The starting design was an 83-residue minibinder, modelled with two of its strands and several loops lying against signal peptidase I from Amycolatopsis.

Target sequence: MKILALLASAASGLLVLRWAKRRWAVIAVTGSSMTPTFHEGDRILARQRPQAIAVGDVVVLENPGSGPLPVRWTVKRVVAVGGDTVPEEAAGRVAAGAVVPPRHLVVLGDNRALSADSRHHGYFPEDRVFGLALRRLG

Starting binder sequence: GIRAEMRRTVAEARRAAAAGRPLAIRVILPDENAIVDLLYSTEFNEIYLTLTKNGKKSLPIGFPPSAADAEVERVFDELEAAV

The two are predicted to dock like this:
Amino acid sequence: MKILALLASAASGLLVLRWAKRRWAVIAVTGSSMTPTFHEGDRILARQRPQAIAVGDVVVLENPGSGPLPVRWTVKRVVAVGGDTVPEEAAGRVAAGAVVPPRHLVVLGDNRALSADSRHHGYFPEDRVFGLALRRLG
Amino acid sequence: GIRAEMRRTVAEARRAAAAGRPLAIRVILPDENAIVDLLYSTEFNEIYLTLTKNGKKSLPIGFPPSAADAEVERVFDELEAAV
Repeated sequence: MKILALLASAASGLLVLRWAKRRWAVIAVTGSSMTPTFHEGDRILARQRPQAIAVGDVVVLENPGSGPLPVRWTVKRVVAVGGDTVPEEAAGRVAAGAVVPPRHLVVLGDNRALSADSRHHGYFPEDRVFGLALRRLG
Repeated sequence: GIRAEMRRTVAEARRAAAAGRPLAIRVILPDENAIVDLLYSTEFNEIYLTLTKNGKKSLPIGFPPSAADAEVERVFDELEAAV
């Protein structure tokens, strides 16, 4: 009985660890587009495969066209989701006042001046979202 | 002029790229009623140029810092044609 309880506890711990590894990732921030929120080299905890994305969320995006190297991650803040109106501050490749298509995002870096984002690239499909950034790790 | 300022900002962006640093420049040209905006993003390794003239703003055009001078001159042509 006690040996079975110990084995069940260890197995539960391993299942929790595996579940956590599938749901969570640690991402190194590159660039300065999210200052002062995040700085180059910060590590952030991200929740993978988010069920819903809302305005104000910080998302980790796959960077398409990063060349022959592995996928490069970028971190941006969601300012509009599908069905929303594009805010004036995000105007550029997306038109201010336009309605965001379903399952697309408008994103900006918190460092507006040094961020390349939806103003330069247009809408981001939600399927390029790797995860939601939750917090900076120490 | 506008073209000379666009060239100057691209030269600055190429230096910033070589140093691995981002760069944002706004050049205001009152005599020509124009604004040149440049962004170099380390995240994408891309230069983005925007020209505003007489209140008409172009879309930003992106190109890598390694783009040939002839390609960059064609970007300048496209920006000037858009305004």

On the binder's second strand, L39 rested against target L114, A116 and H120. Binder Y48, on the third strand, met target A116, H120 and H121 and was hydrogen-bonded to H121. In the loop between these strands, F44 lay against target N63, T74, A116 and H121, while E43 touched target G31, formed a hydrogen bond with S33 and made a salt bridge with K76. In other loops, binder P22 touched target L114, binder L59 touched target R93, and binder P60 lay against target H120 with its backbone hydrogen-bonded to R93. All structures and binding effects described here came from computation rather than measurement.

The first step was F44→M, at the loop residue whose ring lay against target N63, T74, A116 and H121. The change was predicted to be strongly deleterious, and the binder could no longer be placed reliably on the target. Methionine is also nonpolar, but its flexible chain probably could not replace the broad, rigid face of the ring.

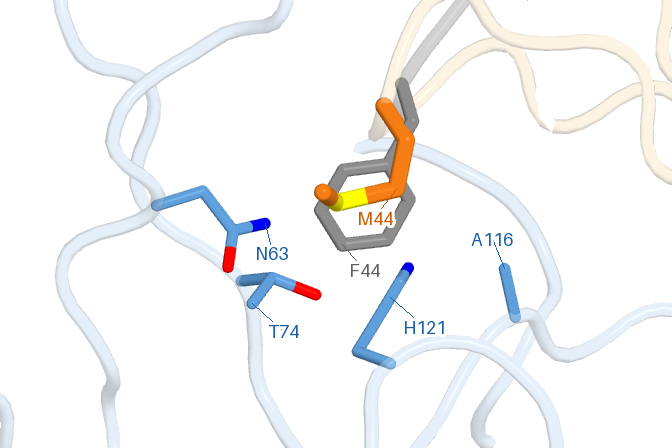
F44→M is shown with target N63, T74, A116 and H121, with the old side chain in gray, the new one in orange and the target residues in blue. Here and below, any dashes link polar atoms that lie close in one sampled model; the description keeps to bonds found in a majority of the models.

Again from the starting design, L39→W enlarged the side chain that touched target L114, A116 and H120. The prediction was strongly deleterious, with no dependable bound arrangement. The indole may have been too large for the space between the binder's strand and this target surface.

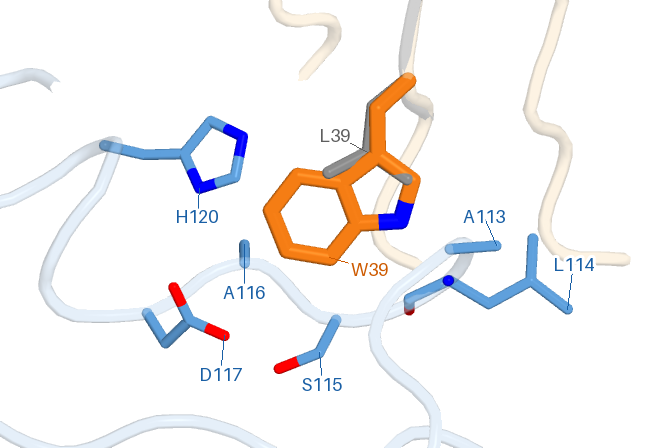
L39→W is overlaid on the earlier design's pose, beside target A113, L114, S115, A116, D117 and H120.

Y48→E put an acid in place of the tyrosine that contacted target A116 and H120 and was hydrogen-bonded to H121. This was predicted to be strongly deleterious relative to the starting design, and the binder's position became uncertain. Glutamate can accept hydrogen bonds, but it presumably lost the ring's packing against the histidines and brought a charge to a partly covered surface.

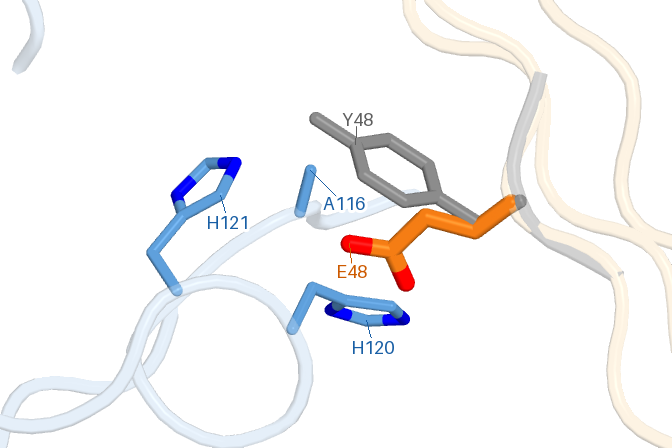
Y48→E is superimposed on the earlier design's pose, with target A116, H120 and H121.

I28→V shortened a side chain on the binder's first strand that had no persistent contact with the target. It was predicted to be beneficial, and the variant became the best design so far. Valine made no persistent contact either, so the interface did not explain the gain. A small adjustment of packing within the binder was one possibility. V28 was carried forward.

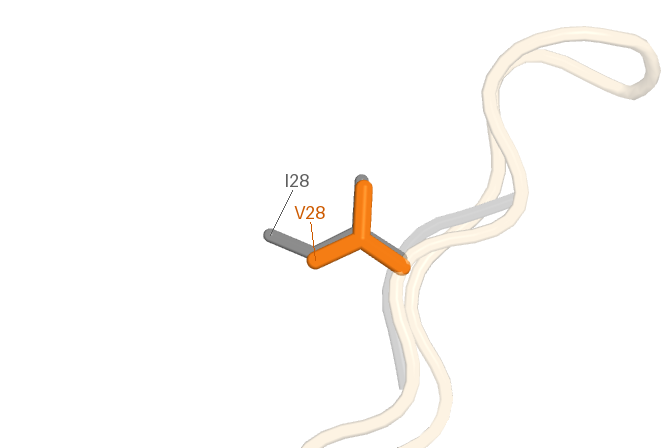
I28→V is shown in close-up, with no target residue near enough to be drawn.

In the V28 design, L39→K placed a long, positively charged side chain where leucine had met target L114, A116 and H120. A strongly deleterious effect was predicted, and no convincing complex emerged. Lysine probably fitted this largely nonpolar patch less closely than leucine, and its charge would be costly to remove from water.

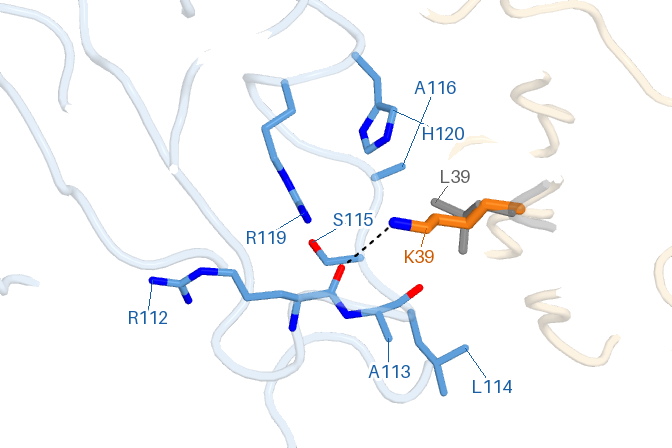
L39→K is shown near target R112, A113, L114, S115, A116, R119 and H120.

E43→D shortened the acid that, in the best design so far, touched target G31, formed hydrogen bonds with S33 and T74, and paired with K76. The change was predicted to be deleterious. Aspartate kept the T74 bond and the K76 salt bridge but lost G31 and S33, while binder N45 gained a contact with target L69. Charge alone thus seemed insufficient, with glutamate's extra reach probably needed to engage the target loop carrying G31 and S33.

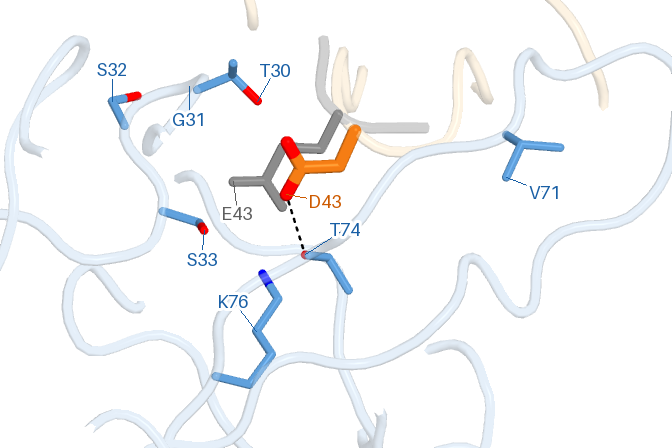
E43→D is shown with target T30, G31, S32, S33, V71, T74 and K76.

The next step, E46→R, reversed the charge of a third-strand residue that only grazed target S66. It was predicted to be deleterious and was not kept. Arginine found no lasting partner on the target, and the contacts offered little explanation. Its bulk or positive charge may have been unfavorable at the rim of the interface.

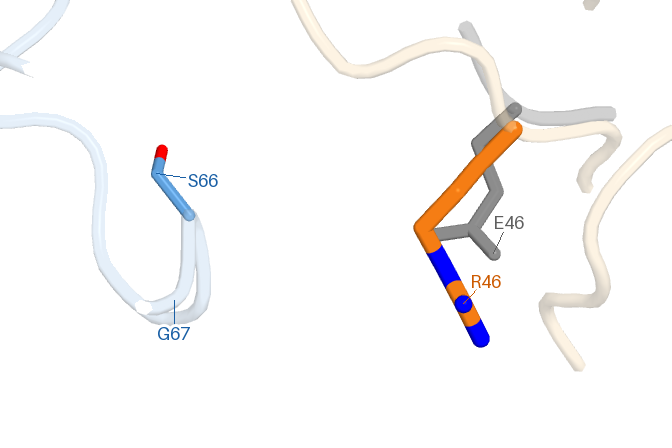
E46→R is shown beside target S66 and G67.

E43→Q kept the length but removed the charge of the residue that engaged target G31, S33, T74 and K76. Against the best design so far, the predicted effect was deleterious. Glutamine formed hydrogen bonds with target S33 and the backbone of T30, and its own backbone bonded to target N63, but the K76 salt bridge was gone, as were the G31 and T74 contacts. The new neutral bonds apparently did not make up for these losses.

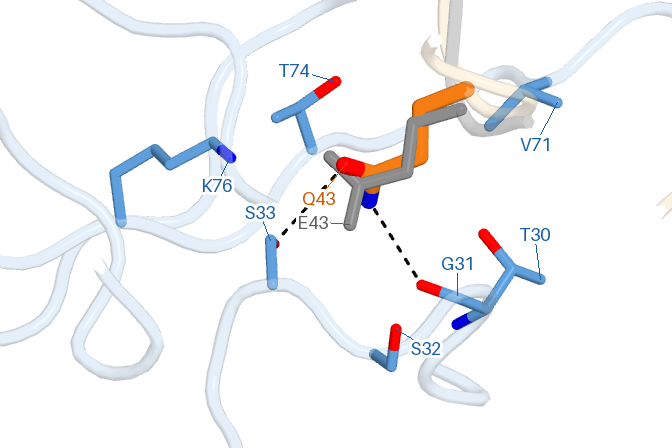
E43→Q is drawn among target T30, G31, S32, S33, V71, T74 and K76.

L39→V put a smaller nonpolar residue at the position that contacted target L114, A116 and H120. This change was predicted to be strongly deleterious and left the binding mode unresolved. Valine generally suits strands, but it was probably too short to reach the target here. Together with the tryptophan and lysine variants, it suggested that the site required both leucine's nonpolar character and something close to its shape.

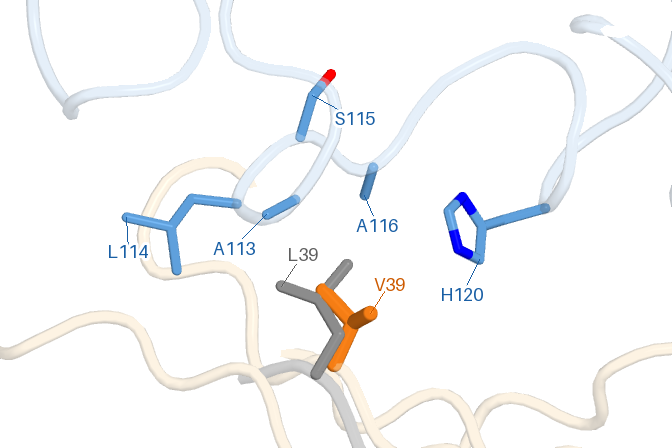
L39→V is shown with target A113, L114, S115, A116 and H120.

With F44→N, a small amide replaced the ring that lay against target N63, T74, A116 and H121. The result was predicted to be strongly deleterious, and the modelled complex was too uncertain for contacts to be assigned. As with methionine, the likely cause was the loss of a flat packing surface, here accompanied by greater polarity.

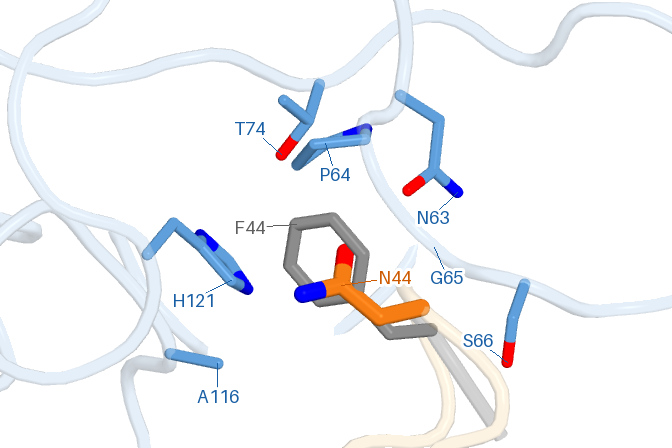
F44→N is shown with target N63, P64, G65, S66, T74, A116 and H121.

E43→K substituted a base for the acid that paired with target K76 and also contacted G31, S33 and T74. It was predicted to be strongly deleterious, more so than either aspartate or glutamine. No trustworthy placement of the binder was found. The change probably turned an attraction to target K76 into a repulsion.

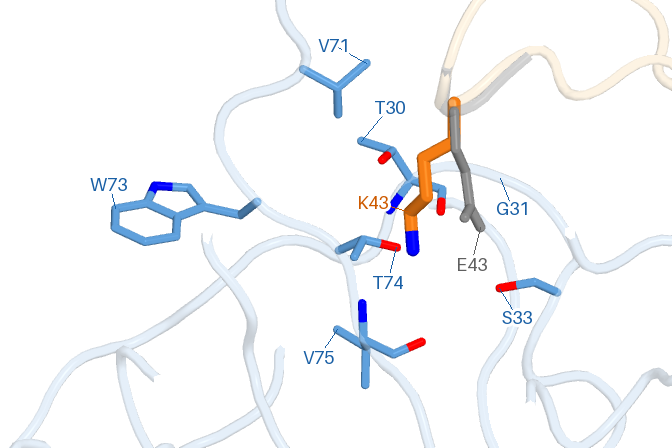
E43→K is laid onto the earlier design's pose, with target T30, G31, S33, V71, W73, T74 and V75.

S41→L introduced a larger, nonpolar side chain on the second strand, where serine had lightly brushed target A116. The computed effect was strongly deleterious, and the binder had no well-defined position on the target. Binder L39, F44 and Y48 already converged on target A116, so an added leucine may have crowded them. Serine's faint contact did not necessarily mean that there was room to fill.

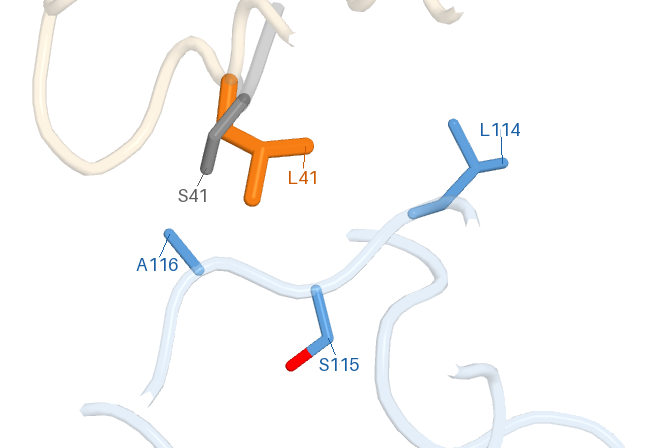
S41→L is shown next to target L114, S115 and A116.

E46→S exchanged the glutamate that skimmed target S66 for a small, uncharged residue. The step was predicted to be beneficial, and the variant with both V28 and S46 became the best design so far. Serine had no sustained contact with the target, so no bond of its own accounted for the gain. Since arginine had also removed the negative charge and had fared worse, small size or neutrality was the more likely advantage.

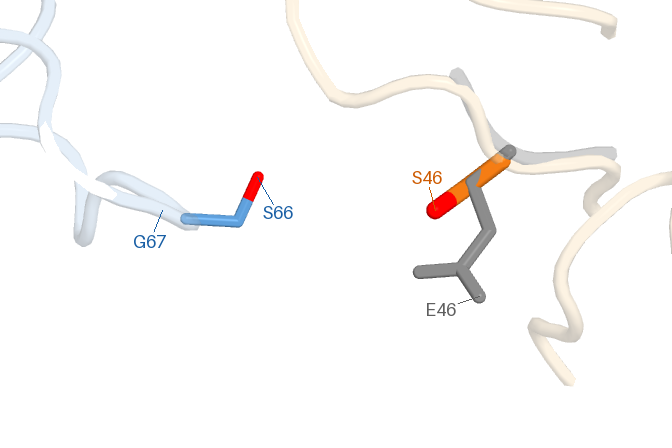
E46→S is shown beside target S66 and G67.

In the design carrying V28 and S46, L23→P changed a first-strand residue in marginal contact with target L114. It was predicted to be strongly deleterious. Proline made no stable target contact, and neighboring binder P22 lost its contact with target L114. Farther away, binder E43 lost target G31 and the S33 backbone while gaining a hydrogen bond to T74, and binder F44 gained a contact with target F124. Proline lacks a backbone amide hydrogen and may have distorted the strand, shifting how the whole binder sat.

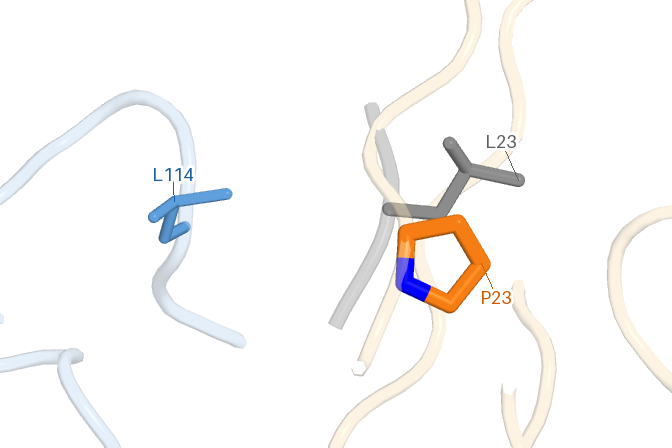
L23→P is shown with target L114.

L59→P altered a binder loop residue that leaned on target R93. A strongly deleterious outcome was predicted. The proline did not maintain that contact, although binder P60 now touched target G92 and binder E43 gained a hydrogen bond to target T74. Lost packing against the arginine probably contributed, and consecutive prolines may also have constrained the loop unfavorably.

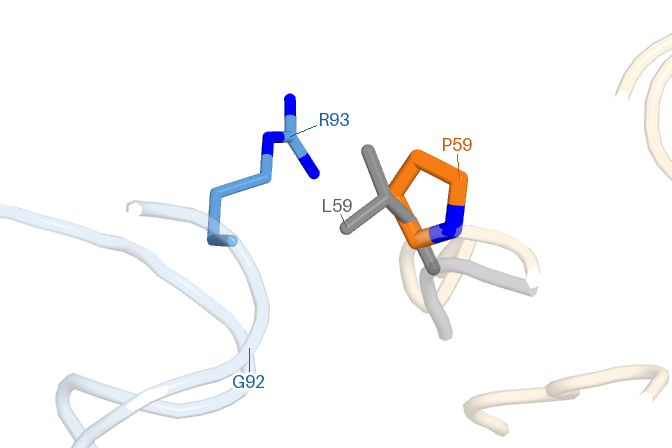
L59→P is shown with target G92 and R93.

F44→H placed a smaller, more polar ring where phenylalanine had touched target N63, T74, A116 and H121. Compared with the best design so far, it was predicted to be deleterious. Histidine still lay against A116 and H121 and formed a hydrogen bond with N63, but it no longer touched T74. The penalty was milder than those of methionine and asparagine in earlier designs, suggesting that a flat ring preserved part of the fit and that the larger, nonpolar ring suited it best.

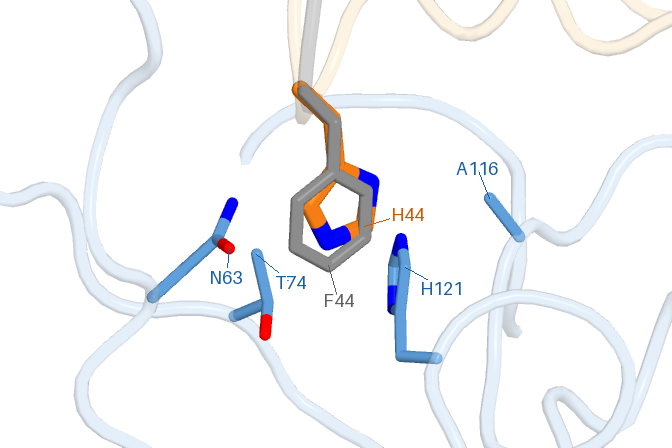
F44→H is shown with target N63, T74, A116 and H121.

I61→E introduced an acid on the binder's fourth strand, where isoleucine had only just reached target R93. The change was predicted to be essentially neutral, and isoleucine was retained. Glutamate did form a salt bridge with R93. Such a pair, if exposed to solvent, may gain little more than it costs in lost hydration and side-chain freedom.

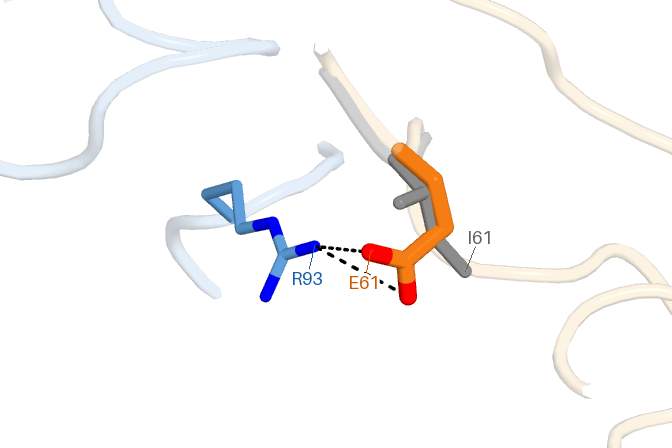
I61→E is shown with target R93.

T42→N exchanged one polar side chain for another at a binder loop position in slight contact with target G31. The predicted effect was deleterious. Asparagine touched G31 just as lightly, and binder E43 gained a hydrogen bond to target T74, so the contacts did not account for the decline. Threonine may have helped to shape the loop that presented E43 and F44.

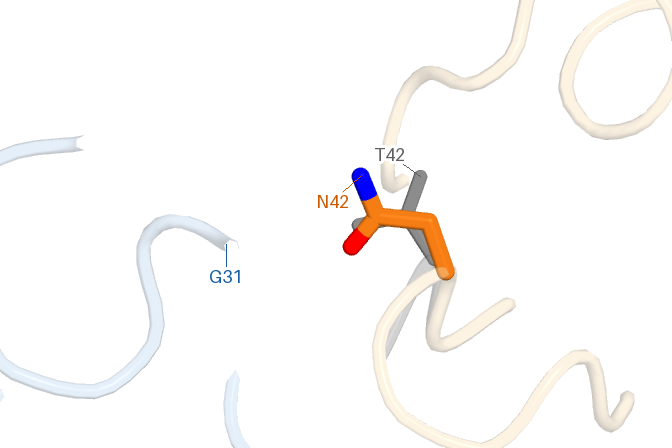
T42→N is shown with target G31.

The best design overall was I28→V/E46→S. Together, these changes were predicted to be strongly beneficial relative to the starting design, and the interface was modelled with confidence.

Final binder sequence: GIRAEMRRTVAEARRAAAAGRPLAIRVVLPDENAIVDLLYSTEFNSIYLTLTKNGKKSLPIGFPPSAADAEVERVFDELEAAV

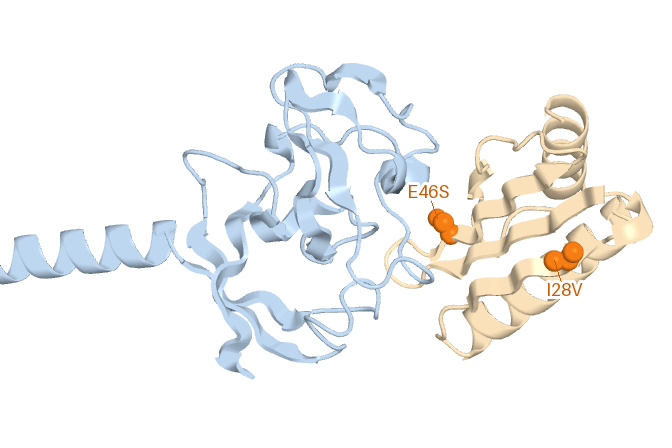
The whole final complex is shown with the target in pale blue, the binder in pale orange and the side chains changed by I28→V/E46→S as orange spheres.

Taken together, the predictions favored a closely fitted set of nonpolar and aromatic side chains around target A116. On the binder, this meant leucine at 39 against target L114 and H120, phenylalanine at 44 against target N63, T74 and H121, and tyrosine at 48, which lay against both histidines and was hydrogen-bonded to H121. Beside this group, they favored glutamate at 43, with the charge to pair with target K76 and the length to reach G31 and S33. Binder P22, L59 and P60 completed the interface at target L114, R93 and H120, although P22 and P60 were never varied.

Both predicted gains came from smaller side chains outside the main contacts, valine at binder position 28 and serine at 46, whereas an added salt bridge to target R93 brought no clear benefit. The predictions disfavored resizing or charging binder L39, replacing the rings of F44 or Y48, and shortening, neutralizing or reversing the charge of E43. Around those residues, they argued against leucine at 41, asparagine at 42, arginine at 46 and proline at 23 or 59.